# Fitting a helical minibinder to the peptidase HycI

How can a small protein cover a greasy patch that is ringed by charged and polar groups? Burying hydrocarbon pays, but pulling a polar group out of water costs energy unless it finds a new partner. That was the problem at this site on the hydrogenase maturation peptidase HycI, from a candidate division WOR-3 bacterium.

Target sequence: MQTRWLKILNKEINSTRQICILGVGNSQKGDDGVGPLIIKKLRFEINKKKFNDILLIDGGEAPENFSGEIRRFQPGLTIIIDACAGGRKPGTIYIVNPDKIQYDDISTHKLPLSMLVKFLEDTIPTKVIIIGIEPKNCNFQEAISQEVDKSIEKLISTIILLLSNWKKTIPQTPQRAP

Starting 65-residue minibinder: MDEEDLKRFEERLERVKKKAKPNPDSLDFLRYMLKLYKKFIENGLKEEPEEVKRIIEKILRRLEK

Predicted complex (target, then binder):
Amino acid sequence: MQTRWLKILNKEINSTRQICILGVGNSQKGDDGVGPLIIKKLRFEINKKKFNDILLIDGGEAPENFSGEIRRFQPGLTIIIDACAGGRKPGTIYIVNPDKIQYDDISTHKLPLSMLVKFLEDTIPTKVIIIGIEPKNCNFQEAISQEVDKSIEKLISTIILLLSNWKKTIPQTPQRAP
Amino acid sequence: MDEEDLKRFEERLERVKKKAKPNPDSLDFLRYMLKLYKKFIENGLKEEPEEVKRIIEKILRRLEK
């Protein structure tokens, strides 16, 4: 049985030729580091696979600093990955409704994602989705919790699988046709 | 008044542009947020989203450092 976030991610990936994945969070605050950590791990895996139509950004706590890079890349899909407290079990992976995020109460230094989504969608033809991972704790200098770490592994393996299949289904333009 | 807040935000932005060399992408996002806030005021909205004002304040504080 396919989960809702997996169905949505698969559908959106297959609707575009260029994908941006943006990790948001603070690696010094336990599970709040999930976004940056996923970007780090994805960079390792994608470099081995040579995916040229994917932009990976560690946005940290100020993802707006990278909005120009995203806008110049012109992705059809922008995936934002963040720790989002929505009242679910720690480690739950889900698609986030920006209007219902309570995360600002947990992380006072993050820019609310709903406005970044609005900015990107208003200024370039990108579809933005937010993948949230429910944190266990975001305390300063704590490590990623076991529950969130398991979800990181699951999300990364899923993304790599979907991207591998996606690579096979898009036209492979002869990049050496000059 | 919300119009006074907008004026103060705009004055702070001009000061930041002169004194600091802010990240251009942050500046673009801040301008977008200010434009949105101005539209709320121009349309007579009595209660604009506090979220917009809070974001503007956060970005300005970051740039003023």

All structures and binding effects described here were inferred by computation, and none was observed in an experiment.

At the start, the binder's Phe29, Met33, Val52, Ile55 and Ile59 covered a patch formed by the target's Leu111, Pro112, Met115, Leu116 and Phe119. Alongside, binder residues Asn23, Asp25 and Ser26 met the target's Asn65, and binder Arg62 paired with target Glu64. Each variant made replacements in the best binder so far, the parent, and was compared with it.

## 1. Asp25 to Asn, Arg62 to Lys

With these replacements, predicted affinity fell. Asp25, in the second helix, had touched the target's Asn65 and hydrogen-bonded to the backbone of Gly68. Arg62, in the third, had formed a salt bridge with the target's Glu64. One replacement removed a charge and the other reshaped one, but the variant could not be placed reliably, so the cause remained open.

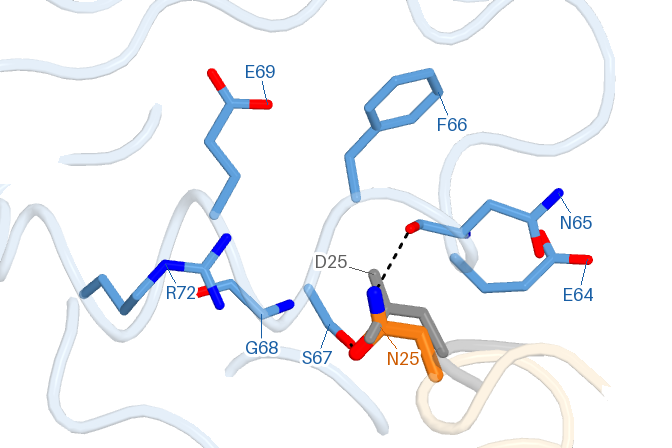
Asp25 to Asn near target Asn65 and Gly68, with the old side chain gray, the new one orange and target residues blue. In every panel, a dashed line is a polar contact in that particular model; the text follows the consensus of the predictions, so the two can differ.

## 2. Asn23 to His

Predicted affinity rose with histidine in this loop position. Asparagine had simply rested against the target's Asn65, whereas histidine kept that contact and added a hydrogen bond to its backbone. The imidazole ring offers both a flat face and hydrogen-bonding nitrogens, which probably suited this polar edge. The gain came even though binder Asp28 lost its salt bridge to target Arg71. This variant became the parent.

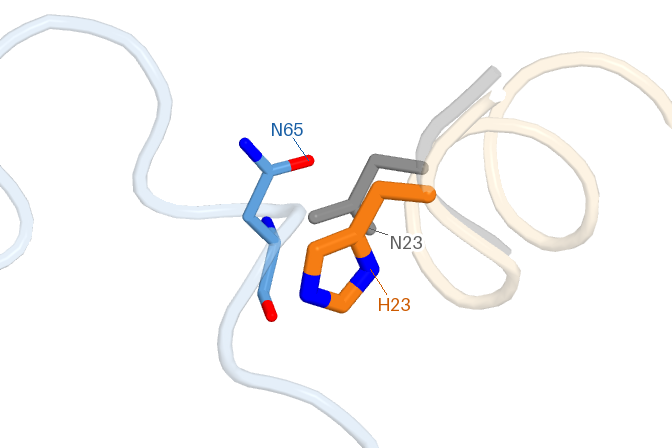
Asn23 to His beside target Asn65.

## 3. Asp25 to His, Phe29 to Leu

This pair sent predicted affinity sharply down. In the parent, the second helix laid Phe29 against the target's Glu64, Leu111 and Phe119, while Asp25 held the Gly68 backbone. Altering both may have loosened neighboring anchors, although no trustworthy complex emerged to show it.

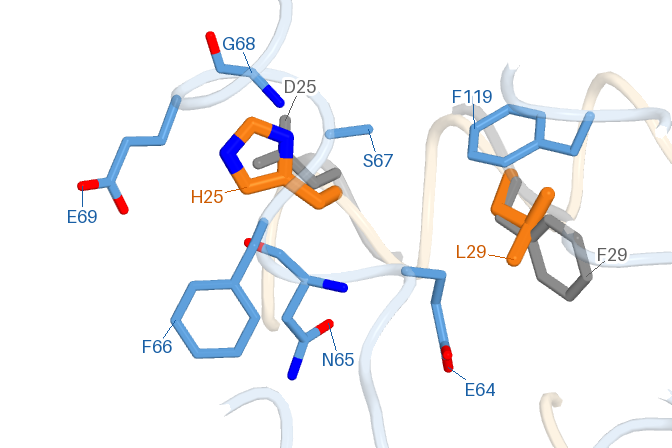
Asp25 to His and Phe29 to Leu, overlaid on the parent's pose near target Asn65, Gly68 and Phe119.

## 4. Lys19 to Glu, Asp25 to Asn, Phe29 to Leu

The result was a large fall in predicted affinity. Lys19, in the first helix, had no lasting contact with the target, so suspicion rested more on positions 25 and 29. Still, a charge reversal can act indirectly, and the binding geometry was too uncertain to separate the effects.

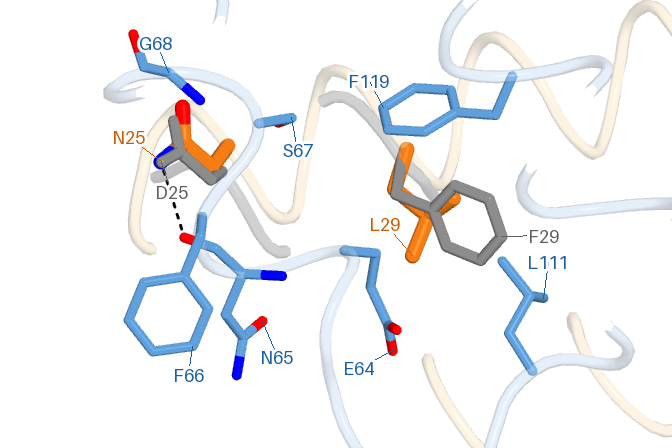
Asp25 to Asn and Phe29 to Leu near target Asn65, Gly68, Leu111 and Phe119.

## 5. Met33 to Glu, Leu36 to Gly, Arg62 to His

Predicted affinity fell steeply. Met33 had lain against the target's Met115, and Leu36 against its Lys118. Glutamate brings charge to a greasy spot, glycine removes a side chain and tends to weaken helices, and histidine is a shorter, mostly neutral partner for the target's Glu64. Any of these could have contributed, and the model settled on no dependable arrangement.

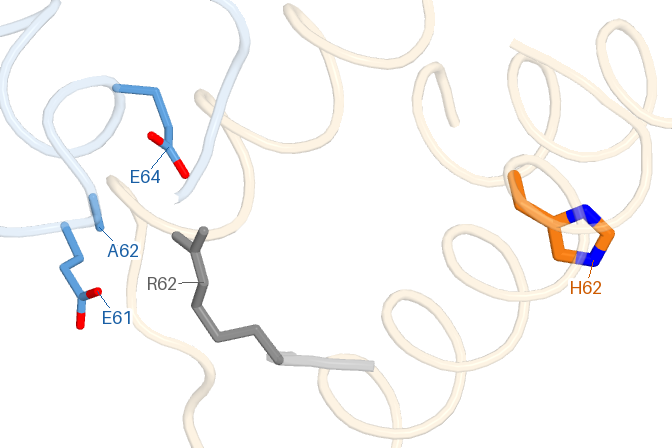
Arg62 to His, overlaid on the parent's pose near target Glu61 and Glu64.

## 6. Asp25 to Glu, Asp28 to Arg, Lys58 to Tyr

Together these lowered predicted affinity. Glu25 kept the bond to the target's Gly68 and also reached Ser67 and Arg71, while Tyr58 shifted from the target's Lys110 to Thr108 and His109. Arg28, however, put a positive charge beside that same Arg71. Repulsion may have outweighed the added contacts.

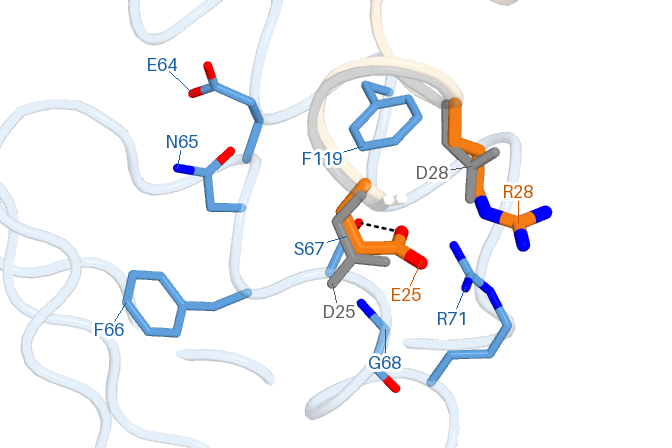
Asp25 to Glu and Asp28 to Arg near target Ser67, Gly68 and Arg71.

## 7. His23 to Ser, Asp25 to Thr

Here predicted affinity declined. Ser23 made no steady contact, and Thr25 touched the target's Gly68 without hydrogen-bonding to it. Binder Ser26 also lost its bond to target Asn65. The small hydroxyl side chains apparently could not maintain this polar network.

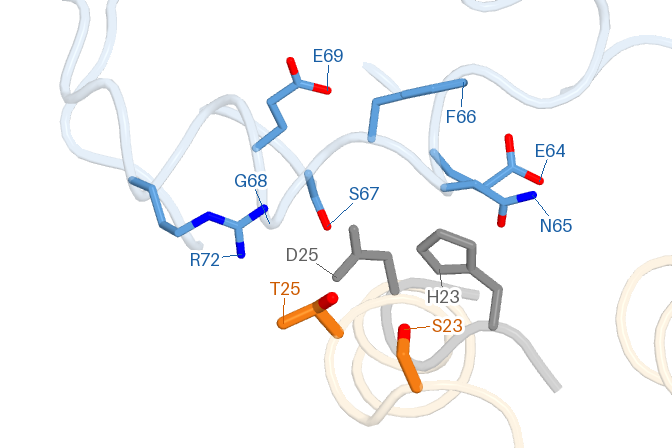
His23 to Ser and Asp25 to Thr near target Asn65 and Gly68.

## 8. Ser26 to His, Phe29 to Leu

A large drop in predicted affinity followed. Ser26, in the second helix, had hydrogen-bonded to the target's Asn65, and a ring there might have crowded the interface just as position 29 was reshaped. With no credible pose, that remained a guess.

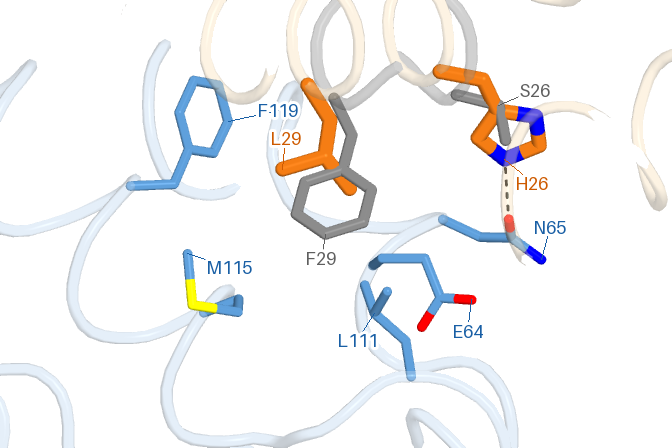
Ser26 to His and Phe29 to Leu near target Asn65, Leu111 and Phe119.

## 9. Phe29 to Tyr, Glu47 to Val, Ile59 to Ser

Predicted affinity ended far below the parent's. Glu47, in the third helix, had formed a salt bridge with the target's Lys118, which valine cannot do. The other replacements brought hydroxyls to positions facing the target's Leu111, plausibly a poor match for hydrocarbon. The modelled complex was too doubtful to apportion blame.

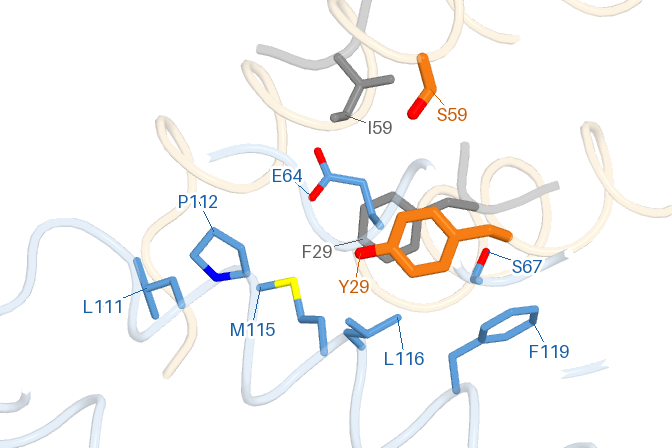
Phe29 to Tyr and Ile59 to Ser near target Leu111, Met115 and Phe119.

## 10. Ser26 to Ala

On its own, this replacement reduced predicted affinity. Removing the hydroxyl removed the hydrogen bond to the target's Asn65, and alanine only grazed that residue and Glu64. Binder Phe29 gained contact with target Met115 and Leu116, but that seemingly did not repay the loss.

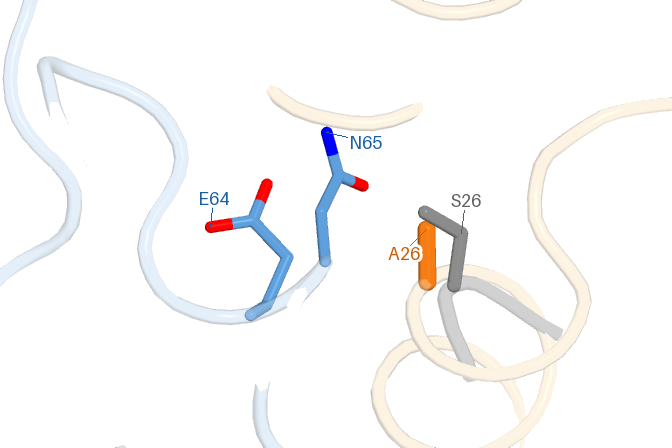
Ser26 to Ala beside target Glu64 and Asn65.

## 11. Leu36 to Arg, Arg62 to Lys

Predicted affinity went down. Lys62 preserved the salt bridge with the target's Glu64. Arg36 found a new one with the target's Asp122, but it also placed positive charge next to Lys118, where leucine had provided neutral packing. That made position 36 the likelier culprit.

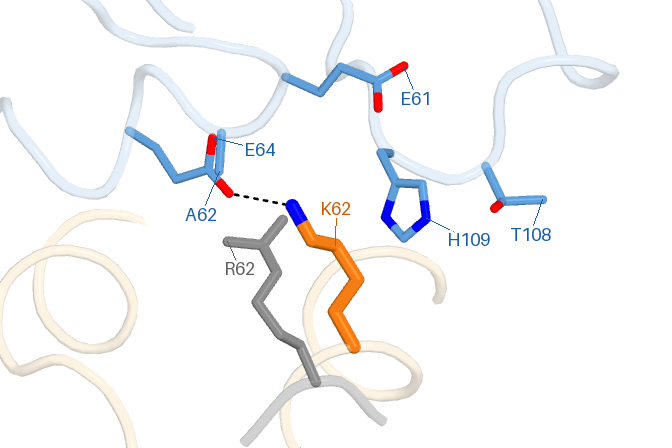
Arg62 to Lys near target Glu61 and Glu64.

## 12. Asp25 to Met, Phe29 to Thr, Glu51 to Thr

For this trio, predicted affinity plunged. Methionine is a poor substitute for the carboxylate that had bonded to the target's Gly68, and threonine offers far less hydrophobic surface than Phe29. Glu51, in the third helix, had touched the target's Tyr103. The variant's placement was unresolved, leaving these as possible causes only.

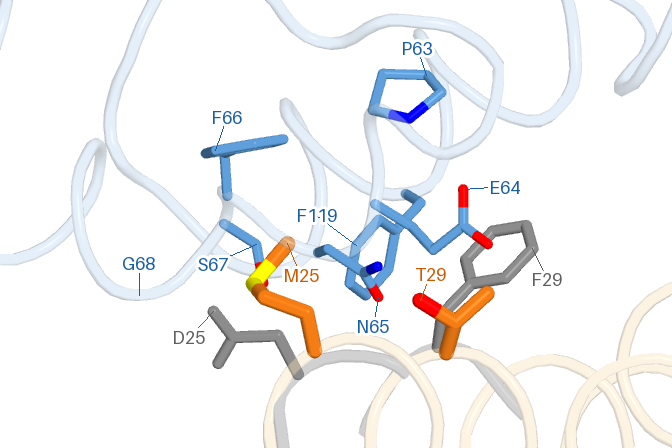
Asp25 to Met and Phe29 to Thr, overlaid on the parent's pose near target Asn65, Gly68 and Phe119.

## 13. His23 to Tyr, Asp25 to Ser

These replacements brought a fall in predicted affinity. Ser25 retained the bond to the target's Gly68, and its backbone added one to Ser67. Tyr23, though, failed to hold the target's Asn65, suggesting that a ring alone could not stand in for histidine.

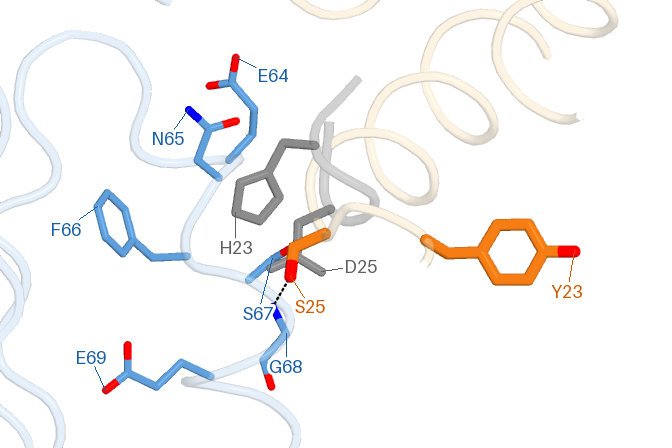
His23 to Tyr and Asp25 to Ser near target Asn65, Ser67 and Gly68.

## 14. Ser26 to Ala, Glu51 to Lys, Ile59 to Phe

Predicted affinity rose substantially. Where Ile59 had only brushed the target's Leu111, phenylalanine lay against both Leu111 and Glu64. Ala26 again gave up the bond to the target's Asn65, and Lys51 lost contact with its Tyr103. Since Ala26 had been unfavorable alone, the larger ring at 59 was the most plausible source of the gain, though it was never tested separately. All three replacements passed into the new parent.

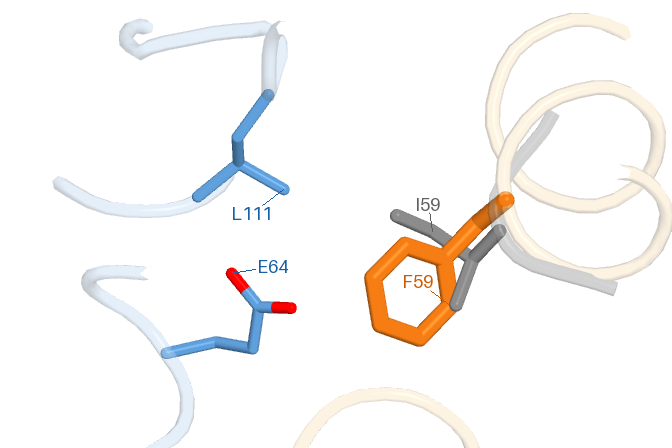
Ile59 to Phe near target Glu64 and Leu111, with the old binder overlaid on the new pose.

## 15. Phe29 to Leu, Arg62 to Lys

This combination raised predicted affinity. Leu29 let go of the target's Glu64 and Leu111, kept Met115, Leu116 and Phe119, and picked up Pro112. Binder Phe59 also shifted from Leu111 to Pro112. Lys62 matched arginine's bonds to the target's Glu64 and Glu61 backbone.

Both replacements had appeared in losing variants, but always with other changes and with Ile59. Perhaps a ring at 59 made a smaller side chain at 29 a better fit, though neither replacement was isolated. Both were kept.

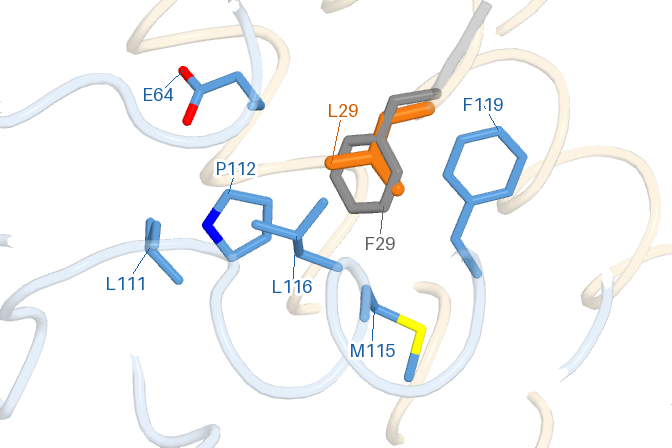
Phe29 to Leu near target Pro112, Met115, Leu116 and Phe119.

## What this target wants

The last variant was the best overall, with a confidently modelled interface and predicted affinity far above the starting design's.

Final sequence: MDEEDLKRFEERLERVKKKAKPHPDALDLLRYMLKLYKKFIENGLKEEPEKVKRIIEKFLRKLEK

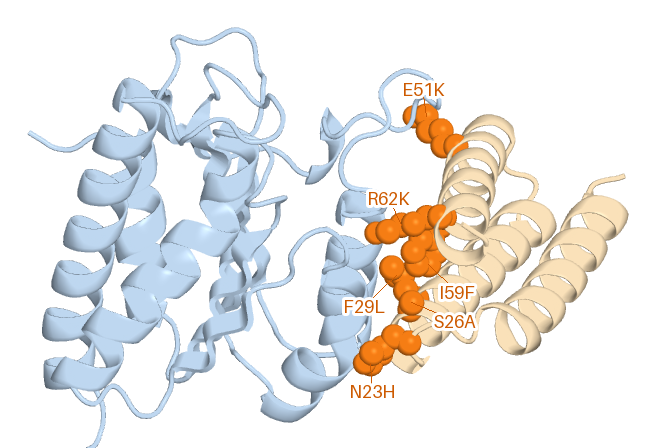
The final complex, with the target pale blue, the binder pale orange and side chains that differ from the start as orange spheres.

The predictions favored hydrophobic cover for the target's patch around Pro112, Met115 and Phe119, supplied by binder Leu29 and Phe59 together, with Met33 and Ile55. Beside it, binder Tyr32 lay against target Lys118 and Phe119 and hydrogen-bonded to Asp122, while Leu36 gave Lys118 a neutral neighbor.

At the polar edge, they favored binder His23 for the target's Asn65 backbone, Asp25 for its Gly68 backbone, and a long positive side chain at 62 for its Glu64. Every variant that replaced Asp25 fared worse, although each carried other changes too.

The computed results argued against positive charges beside the target's Arg71 or Lys118, polar groups at binder positions 29, 33 and 59, and dropping Ser26's hydrogen bond without a compensating gain.